# Design review: an antibody Fv against a DUF2188 family protein

The starting design is an antibody Fv modelled against the strands and adjoining loops of a DUF2188 family protein from Rhodanobacteraceae. All structures and binding effects described here are predicted, not measured.

Target sequence: MALVIYDIPFSPDLAGLWHVQMNGVPMENFETRVGAIAYAVQQSKLLGVHNGLQVLVSVEGADGIWREFESNAKRPVSGLQ

Starting design: VH: QVQLQESGPGLVKPSETLSLTCTVSGFSVSGYDWHWVRQAPGKGLEWLGVIRRSGRTFYNTPFTSRLTISVDTSKNQFSLKLSSVTAADTAVYYCARGYNRYLDHWGQGTLVTVSS VL: EIVLTQSPDFQSVTPKEKVTITCRASQSIGFPLHWYQQKPDQSPKLLIKHFSELASGIPSRFSGSGSGTDFTLTINSLEAEDAATYYCQQSRRPLFTFGQGTKLEIK

This is the structural model for those sequences.
Amino acid sequence: MALVIYDIPFSPDLAGLWHVQMNGVPMENFETRVGAIAYAVQQSKLLGVHNGLQVLVSVEGADGIWREFESNAKRPVSGLQ
Amino acid sequence: QVQLQESGPGLVKPSETLSLTCTVSGFSVSGYDWHWVRQAPGKGLEWLGVIRRSGRTFYNTPFTSRLTISVDTSKNQFSLKLSSVTAADTAVYYCARGYNRYLDHWGQGTLVTVSS
Amino acid sequence: EIVLTQSPDFQSVTPKEKVTITCRASQSIGFPLHWYQQKPDQSPKLLIKHFSELASGIPSRFSGSGSGTDFTLTINSLEAEDAATYYCQQSRRPLFTFGQGTKLEIK
């Protein structure tokens, strides 16, 4: 998979949980929007250590607009550079 | 398990208001996004609008002055009102459940004819 | 506004053939493109979400690919039951749009 997108909605479900999806597949639930975003950012960093993957975090604003962030940064693998 | 059923009059006079209800079973209307999509005879799908789980609505540009989408949580229903209809509004109307970015469940559709 | 243009509008194919349908966006949408199948006299059904992920219960003969402005739906070894109209849909912006549709008939 060359492209991965994490989606974080603006609003929680009825139980007060924010559902994170990866390419439309449900992943984890969170009690706060900030926690859901932090999870997606952490996952994007973990996946972004490999060449050829583009990982985006897409966050829905209150206005309904989804805004993408490219939060993975290629990092030197410690001890392999 | 999730089922959506459109209901309402099949015939509406020009200049009047088209009113449809979608009854949801197997799941609560709360916590999901609810869309209306229509299809004129022999034509493609046209997205009309959505009411997001937040209560926020977004309407396709041609319909912003005529379209209202609302939710009745006590009846587990959501509805469409389209005012000032013309023959161009004759179509099959679908209700659909939105899961953030795609429509994963659709009703069976109901034909609405606008005619004198 | 993002316009989706599908190609072809219509295609008649023999069972067991491979079919490719394209969807081109008027501006880059990146990734949130979805596909629906509508069989005659039925409502649409979600087929592929996020350009390449099969919806639940969809046979593996269906696949999707693409990015940016150019997306494809591929059906390997067509079955008679695949006679339908196929629509792409974008969710890059809060106002969703559909492609005009591609009708497949099986000879």
């Amino acid at each position: 998979m060359a492209l991965v997108i994490y989606d974080i909605p603006f609003s929680p479900d009825l139980a007060g949980l924010w559902h994170v999806q990866m390419n439309g597949v449900p992943m984890e639930n969170f009690e706060t929007r900030v926690g859901a975003i932090a999870y997606a950012v952490q996952q994007s960093k973990l996946l972004g250590v490999h060449n050829g993957l583009q990982v985006l975090v897409s966050v829905e604003g209150a206005d309904g607009i989804w805004r993408e962030f490219e939060s993975n940064a290629k990092r030197p693998v410690s001890g392999l550079q | 398990q999730v089922q959506l059923q459109e209901s309402g009059p099949g015939l509406v006079k020009p200049s009047e208001t088209l009113s449809l209800t979608c009854t949801v079973s197997g799941f609560s209307v709360s916590g999901y996004d609810w869309h209306w999509v229509r299809q004129a005879p022999g034509k493609g799908l046209e997205w009309l609008g959505v009411i997001r789980r937040s209560g926020r609505t977004f309407y396709n540009t041609p319909f912003t002055s005529r379209l209202t989408i609302s939710v009745d949580t006590s009846k587990n229903q959501f509805s469409l009102k389209l005012s000032s209809v013309t023959a161009a509004d004759t179509a099959v109307y679908y209700c659909a459940r939105g899961y953030n970015r795609y429509l994963d469940h659709w009703g069976q559709g109901t034909l609405v004819t606008v005619s004198s | 506004e993002i316009v989706l243009t599908q190609s072809p509008d219509f295609q008649s194919v023999t069972p067991k053939e491979k079919v490719t349908i394209t969807c081109r966006a008027s501006q880059s949408i990146g990734f949130p493109l979805h596909w629906y199948q509508q069989k005659p006299d039925q409502s649409p059904k979600l087929l592929i979400k996020h350009f390449s992920e099969l919806a639940s219960g969809i046979p593996s003969r269906f696949s999707g690919s693409g990015s940016g402005t150019d997306f494809t739906l591929t059906i390997n070894s067509l079955e008679a039951e695949d006679a339908a109209t196929y629509y792409c849909q974008q969710s890059r912006r809060p106002l969703f749009t559909f492609g005009q549709g591609t009708k497949l008939e099986i000879k």

Numbering runs sequentially along each chain, without an antibody numbering scheme.

CDR-H3 lies on the strands, where heavy-chain Arg101 forms a salt bridge with target Asp7, hydrogen-bonds to target Ser58 and rests against target Trp66. Heavy-chain Tyr99, Asn100 and Tyr102 gather around target Gln21. In CDR-H2, heavy-chain Arg52 pairs with target Glu60, and heavy-chain Arg56 bonds to the backbone of target Ala62. Light-chain Phe31 covers target Leu3, Ile5, Leu56 and Glu68, while light-chain Arg92 pairs with that same glutamate.

Each step modifies the parent sequence, meaning the best design so far.

## 1. Heavy-chain R53Q and Y99I

Together, heavy-chain R53Q and Y99I are expected to enhance affinity, and both enter the parent sequence. Arg53 only grazes target Pro12, whereas glutamine settles against target Asp13. Isoleucine gives up most of the tyrosine's contact with target Gln21, and heavy-chain Asn100 and Tyr102 lose hydrogen bonds to target Gln21 and Gly24, respectively. The contacts do not readily explain the gain, and neither replacement can take sole credit.

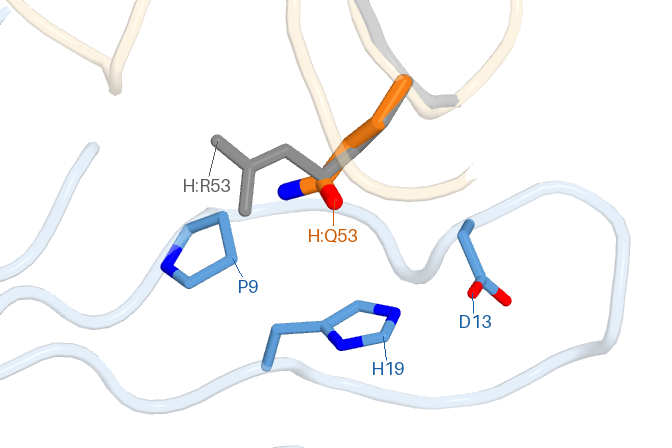
Heavy-chain R53Q, with the old binder laid onto the new pose, shows the old side chain in gray, the new in orange and target Pro9, Asp13 and His19 in blue. Only one of the repeated predictions is pictured each time, with dashes for its possible hydrogen bonds; the text counts only contacts that most of the models share.

## 2. Light-chain G30F

Light-chain G30F ranks lower and is dropped. Glycine sits at the edge of target Leu80; phenylalanine reaches target Val77 and Ser78, but light-chain Glu53 loses its packing against target Asn23. The ring's bulk, or the loss of glycine's backbone freedom, may cost more than the added surface returns.

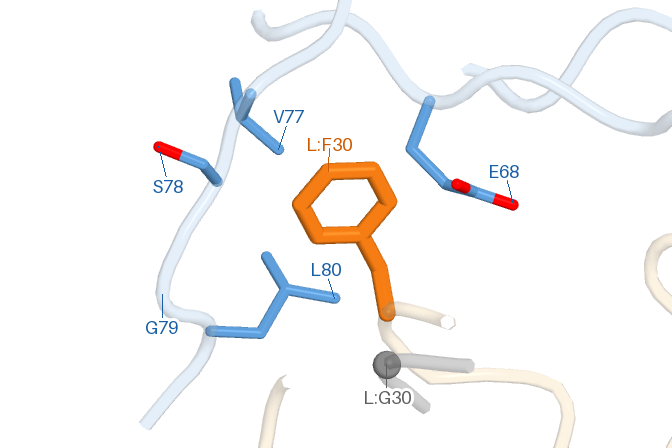
Light-chain G30F is shown with target Glu68 and Val77 through Leu80.

## 3. Heavy-chain R56Y and light-chain R93V

Computed binding goes down sharply with heavy-chain R56Y and light-chain R93V, so the parent sequence stands. Arg56 normally bonds to the backbone of target Ala62, and Arg93 lies against target Ile65. The variant cannot be placed reliably, perhaps because both chains change their hold on this stretch at once.

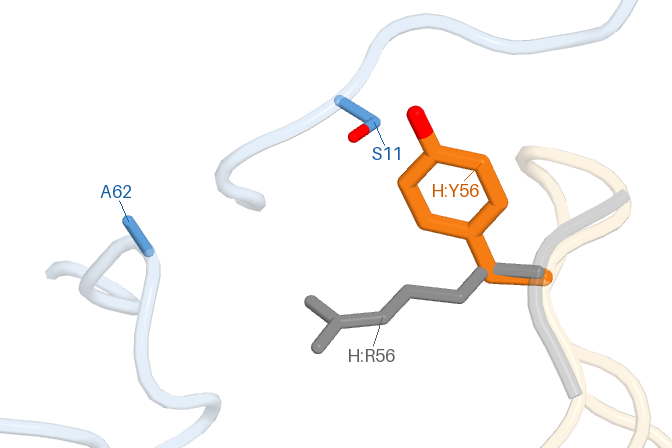
Heavy-chain R56Y appears beside target Ser11 and Ala62.

## 4. Heavy-chain R52N

Heavy-chain R52N alone is expected to give a much weaker binder and is not kept. It removes the salt bridge to target Glu60, and no dependable pose emerges. Asparagine is short and neutral, which suggests that this position needs arginine's reach, its charge or both.

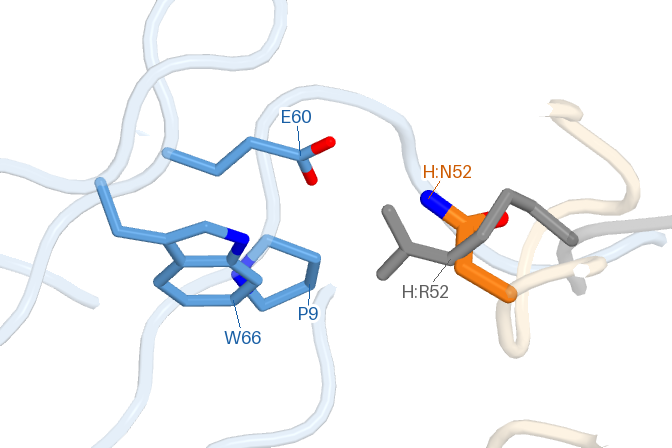
Heavy-chain R52N is drawn with target Pro9, Glu60 and Trp66.

## 5. Heavy-chain Q53G and R56L

Heavy-chain Q53G with R56L comes out far behind in the prediction and is set aside. Glycine has no side chain to take over the packing against target Asp13, and leucine's side chain cannot hydrogen-bond to the backbone of target Ala62. Either loss could matter, but the new pose is too uncertain to interpret.

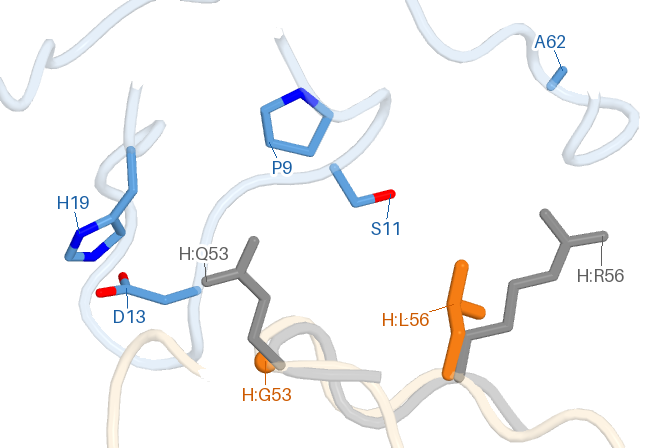
Heavy-chain Q53G and R56L appear with target Pro9, Ser11, Asp13, His19 and Ala62.

## 6. Heavy-chain N100G and light-chain R92W

The combination of heavy-chain N100G and light-chain R92W ranks far lower and is discarded. In the parent sequence, Asn100 bonds to target Asp7 and leans on target Trp66. Arg92 meets target Ile65, bonds to the Trp66 backbone and pairs with target Glu68. Both polar side chains disappear together, which may explain why the variant finds no convincing placement.

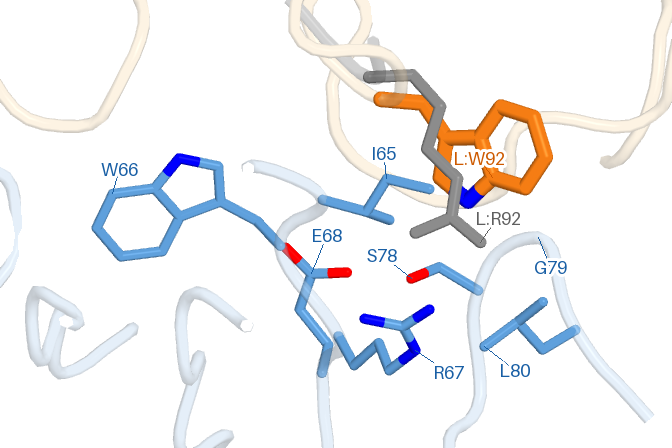
Light-chain R92W is shown with target Ile65 through Glu68 and Ser78 through Leu80.

## 7. Light-chain R93L and P94R

With light-chain R93L and P94R, computed binding goes up, and both replacements are carried forward. Leucine keeps arginine's contact with target Ile65, a natural hydrophobic partner. Where proline simply rests on target Gly64, Arg94 adds a salt bridge to target Glu60 and a hydrogen bond to the backbone of target Gly61. It also bonds backbone to backbone with Gly64, plausibly through the amide hydrogen that proline lacks.

The pose shifts, taking heavy-chain Arg56 from target Ala62 to Ser11 and heavy-chain Gln53 from target Asp13 to Gln21. The new polar contacts are a likely source of the gain, though the replacements are not tested separately.

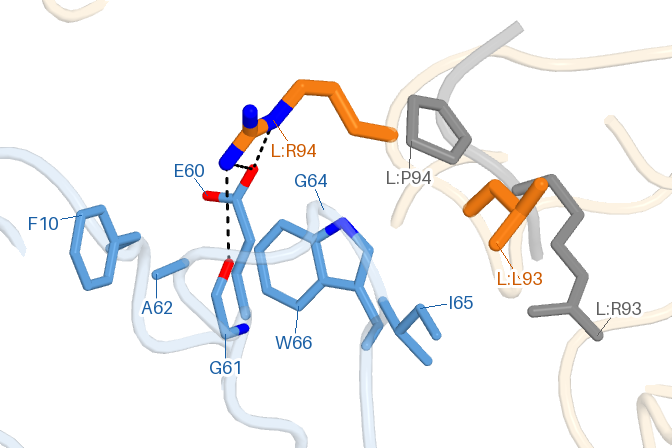
Light-chain P94R and R93L are drawn with target residues including Glu60, Gly61, Gly64 and Ile65.

## 8. Heavy-chain Y32S and R52K

Heavy-chain Y32S and R52K are expected to reduce affinity, and neither is retained. Serine loses the tyrosine's faint contact with target Gly24. Lysine keeps a positive charge but only brushes target Glu60, so the salt bridge is lost in a shifted pose. Read alongside step 4, this suggests that charge alone cannot substitute for arginine's longer, forked side chain.

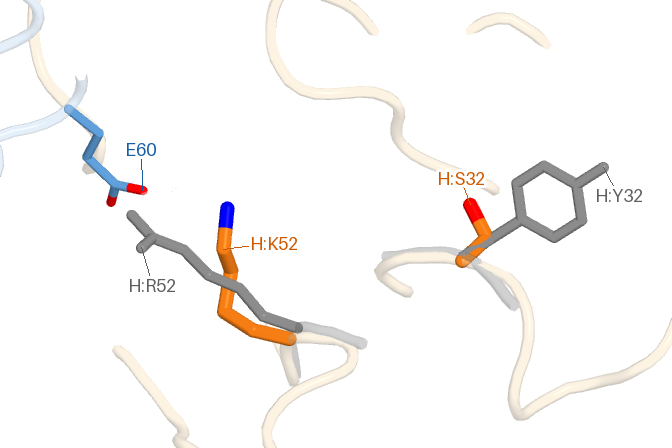
Heavy-chain R52K and Y32S are shown with target Glu60, the old binder overlaid on the new pose.

## 9. Heavy-chain R52K and R101V

Pairing heavy-chain R52K with R101V also ranks lower, leaving the parent sequence unchanged. The Fv adopts a different pose, in which Lys52 has no consistent partner. Arg101 bridges target Asp7 and Glu68 while engaging Ser58 and Trp66, but valine lies against target Gly64 instead. A small hydrophobic side chain seems a poor substitute between acidic residues, although the lysine may share the blame.

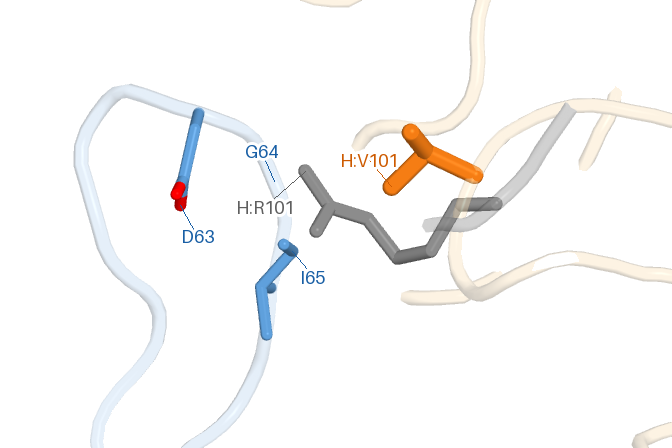
Heavy-chain R101V appears with target Asp63, Gly64 and Ile65, the old binder overlaid on the new pose.

## 10. Light-chain L93T and R94Y

Light-chain L93T with R94Y comes out behind in the prediction and is dropped. Threonine stays against target Ile65 and adds a bond to the backbone of target Gly64. Tyrosine preserves arginine's contacts with Gly64 but loses those with target Glu60 and Gly61, and heavy-chain Arg56 returns to target Ala62 as the pose shifts. This hints that light-chain position 94 contributes through its side chain as well as its backbone.

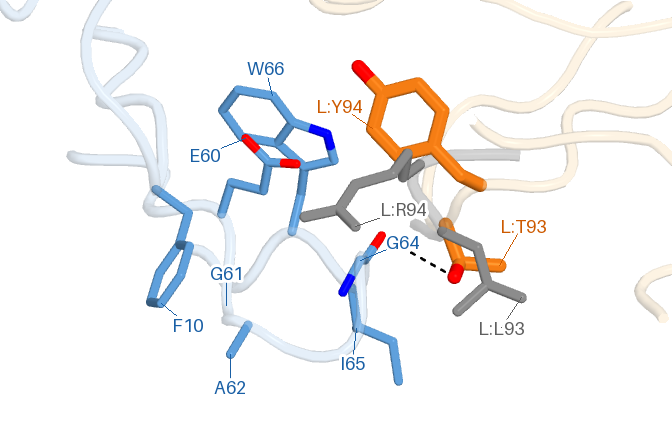
Light-chain R94Y and L93T are shown with target residues including Glu60, Gly61, Gly64 and Ile65.

## 11. Light-chain K49Q

The single replacement light-chain K49Q is expected to make a stronger binder and joins the parent sequence. This framework lysine has no stable target contact by now, and glutamine only skims target Ile5 and Asn23. The pose adjusts, however: heavy-chain Asn100 gains packing against target Asp7 and a bond to target Gln21, while heavy-chain Gln53 moves back to target Asp13. The benefit may be indirect, with removal of an unpaired charge letting CDR-H3 seat better.

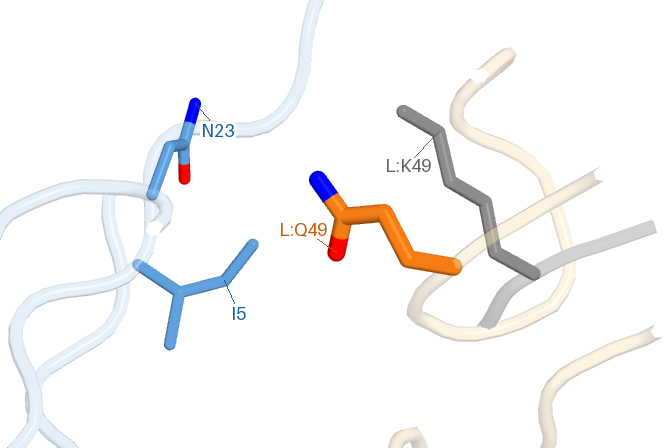
Light-chain K49Q is drawn beside target Ile5 and Asn23.

## 12. Heavy-chain R101I and light-chain Q49Y

Computed binding falls steeply with heavy-chain R101I and light-chain Q49Y, and both are discarded. Isoleucine cannot reproduce arginine's salt bridges to target Asp7 and Glu68 or its bond to target Ser58. Tyrosine meanwhile adds bulk where glutamine lightly meets target Ile5 and Asn23. No trustworthy pose results, and the two effects cannot be separated.

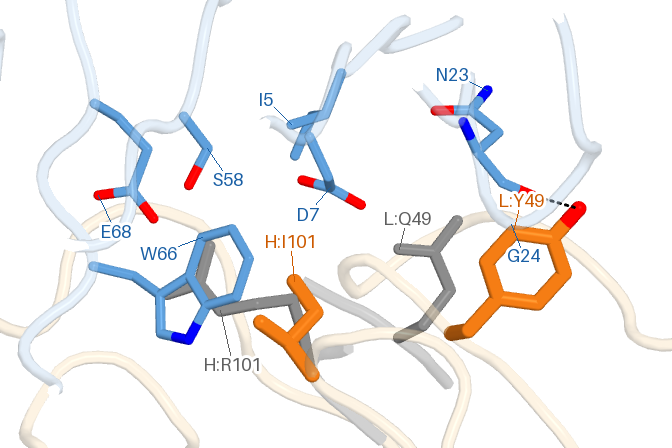
Heavy-chain R101I and light-chain Q49Y appear with target residues including Ile5, Asp7, Asn23, Ser58 and Glu68.

## 13. Heavy-chain R101L and light-chain R92N

Heavy-chain R101L with light-chain R92N ranks far lower, so the parent sequence stays. Leucine removes the charge facing target Asp7 and Glu68, and asparagine replaces an arginine that bonds to the backbone of target Trp66. The complex is again poorly defined, consistent with one or both arginines helping to anchor it.

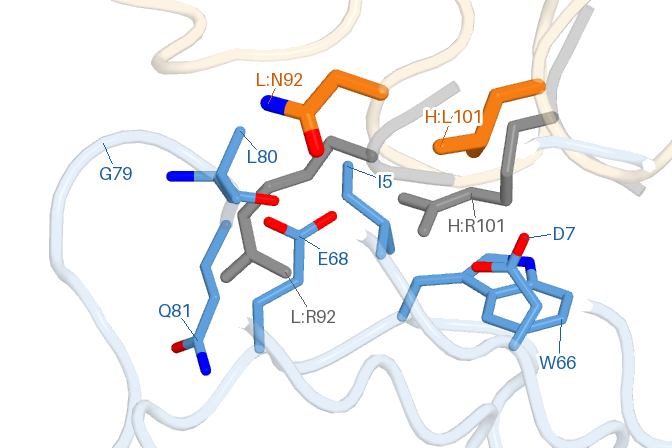
Light-chain R92N and heavy-chain R101L are shown with target residues including Asp7, Trp66 and Glu68.

## 14. Heavy-chain R56A and I99Y

Heavy-chain R56A and I99Y are expected to reduce affinity greatly and are not adopted. Alanine forfeits only a marginal contact with target Ser11. Whereas isoleucine lies on target Gly24, the restored tyrosine meets target Asn23 and bonds to its backbone. Heavy-chain Asn100 and Arg101 lose packing against target Asp7, and Asn100 loses its bond to target Gln21. The larger ring may unseat CDR-H3, though the lost charge at heavy-chain position 56 could also count.

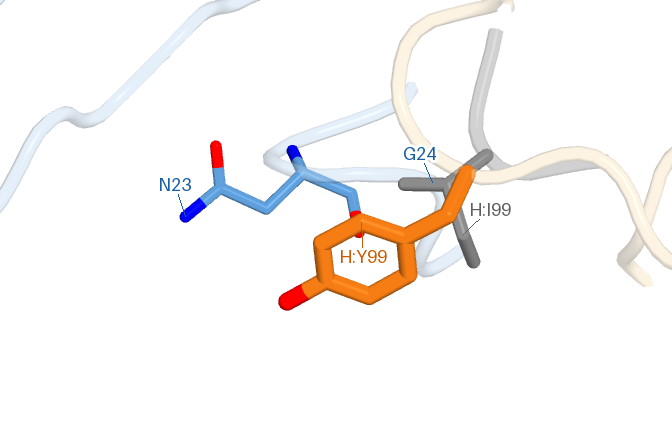
Heavy-chain I99Y is drawn with target Asn23 and Gly24, the old binder overlaid on the new pose.

## 15. Heavy-chain S54T and light-chain R92W

A much weaker binder is expected from heavy-chain S54T with light-chain R92W, and neither is kept. Ser54 merely skirts the target loop from Ser11 to Leu14, whereas Arg92 holds the backbone of target Trp66. As in step 6, the variant has no reliable pose. That casts suspicion on the shared tryptophan without isolating it.

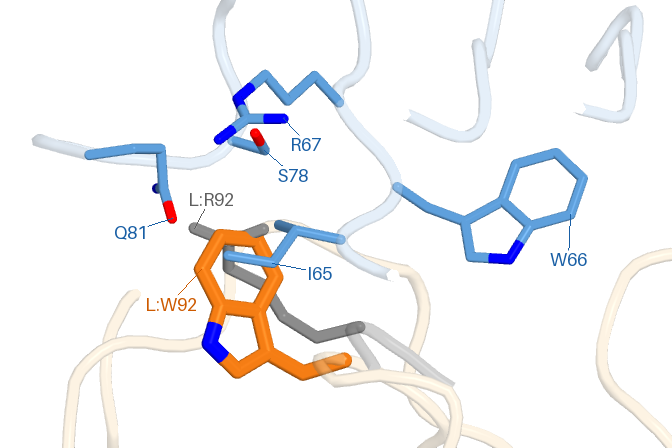
Light-chain R92W appears with target Ile65, Trp66, Arg67, Ser78 and Gln81, the variant laid onto the earlier design's pose.

## 16. Light-chain R92L

On its own, light-chain R92L comes out far behind in the prediction and is rejected. Leucine retains the backbone-to-backbone bond with target Trp66 and nestles against target Ile65, Gly79 and Leu80. However, arginine's side-chain bond to the Trp66 backbone disappears, as does the packing of heavy-chain Arg101 against target Asp7. Hydrophobic contact apparently cannot replace a long, charged hydrogen-bond donor here, a reading that also fits the tryptophan and asparagine variants.

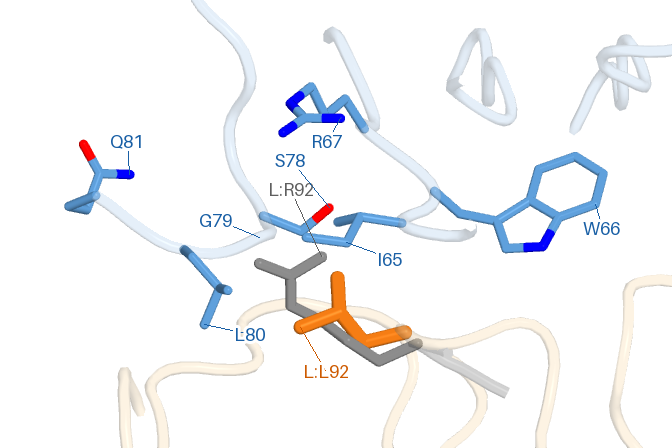
Light-chain R92L is shown with target Ile65 through Arg67 and Ser78 through Gln81.

## 17. Light-chain F31I and L93M

Light-chain F31I and L93M leave computed binding about the same, and the parent sequence is retained. Isoleucine keeps the ring's contacts with target Leu56 and Glu68 but not Val77. Methionine touches target Ile65 more lightly than leucine, and heavy-chain Arg101 loses its packing against target Asp7. Both light-chain positions seem tolerant, unless opposing effects cancel.

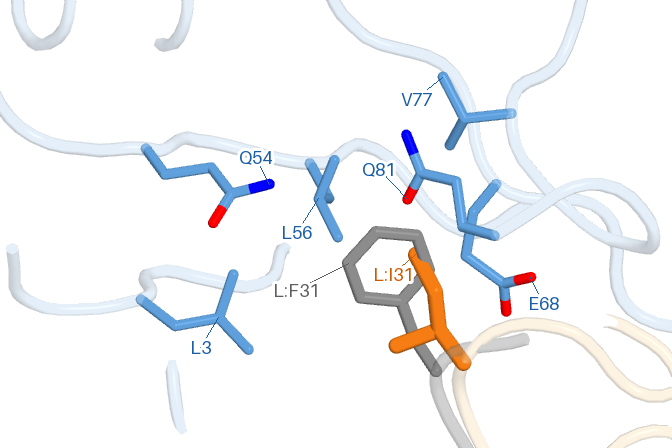
Light-chain F31I is drawn with target residues including Leu3, Leu56, Glu68 and Val77.

## 18. Light-chain F31H and P32G

Light-chain F31H with P32G ranks higher, and both replacements are kept. Histidine loses phenylalanine's contact with target Val77 but still lies against target Leu56 and Glu68, and now bonds to the glutamate through both side chain and backbone. Glycine, like proline, hardly meets Glu68, but its flexibility may help those bonds form.

Elsewhere, heavy-chain Gln53 gains contacts with target Pro12 and Leu14, and heavy-chain Asn100 reaches target Pro9. Heavy-chain Arg101 loses its salt bridge to target Asp7, and light-chain Leu93 its packing against target Ile65. The predicted gain belongs to the pair.

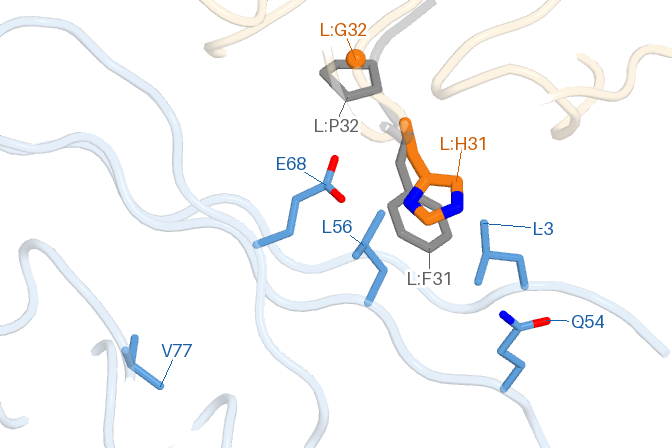
Light-chain F31H and P32G appear with target Leu3, Gln54, Leu56, Glu68 and Val77.

## The resulting design and what the target favors

The design from step 18 is the best overall, ranking far higher than the start with a confidently predicted interface. It carries heavy-chain R53Q and Y99I and light-chain F31H, P32G, K49Q, R93L and P94R.

Final design: VH: QVQLQESGPGLVKPSETLSLTCTVSGFSVSGYDWHWVRQAPGKGLEWLGVIRQSGRTFYNTPFTSRLTISVDTSKNQFSLKLSSVTAADTAVYYCARGINRYLDHWGQGTLVTVSS VL: EIVLTQSPDFQSVTPKEKVTITCRASQSIGHGLHWYQQKPDQSPKLLIQHFSELASGIPSRFSGSGSGTDFTLTINSLEAEDAATYYCQQSRLRLFTFGQGTKLEIK

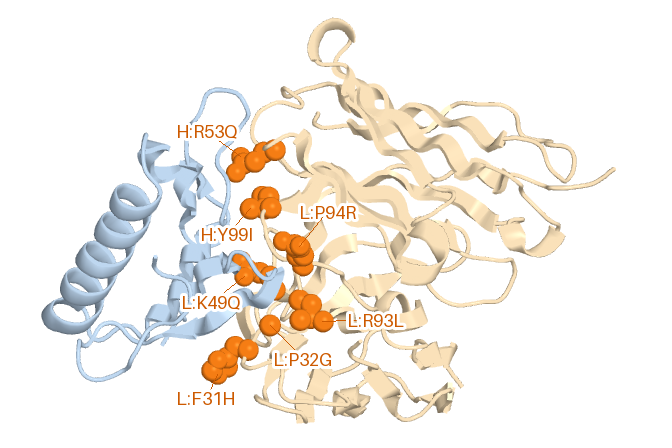
The whole final complex shows the target in pale blue, the binder in pale orange and side chains that differ from the start as orange spheres.

The predictions favor arginines along the target's acidic strands and exposed backbone. Single replacements make the clearest case for heavy-chain Arg52 at target Glu60 and light-chain Arg92 at the backbone of target Trp66. Paired replacements support heavy-chain Arg101 among target Asp7, Ser58 and Trp66, and light-chain Arg94 against target Gly64.

Around these, the favored combinations put hydrogen-bonding side chains at light-chain position 31, facing target Glu68, and heavy-chain position 100, facing target Asp7. They also include heavy-chain Gln53 along target Pro12 to Leu14, heavy-chain Ile99 on target Gly24, a flexible light-chain Gly32 and a neutral light-chain Gln49. Light-chain His50, Phe51 and Glu53 cover target Leu3, Ile5 and Asp7, but alternatives there are untested.

The predictions argue against shortening the anchoring arginines or trading them for hydrophobic residues, and against a bulky ring at light-chain position 30. Heavy-chain Arg56 is also worth keeping, since every variant lacking it ranks far lower, though always with a second replacement. On this surface, added packing is not expected to make up for the loss of a well-placed arginine.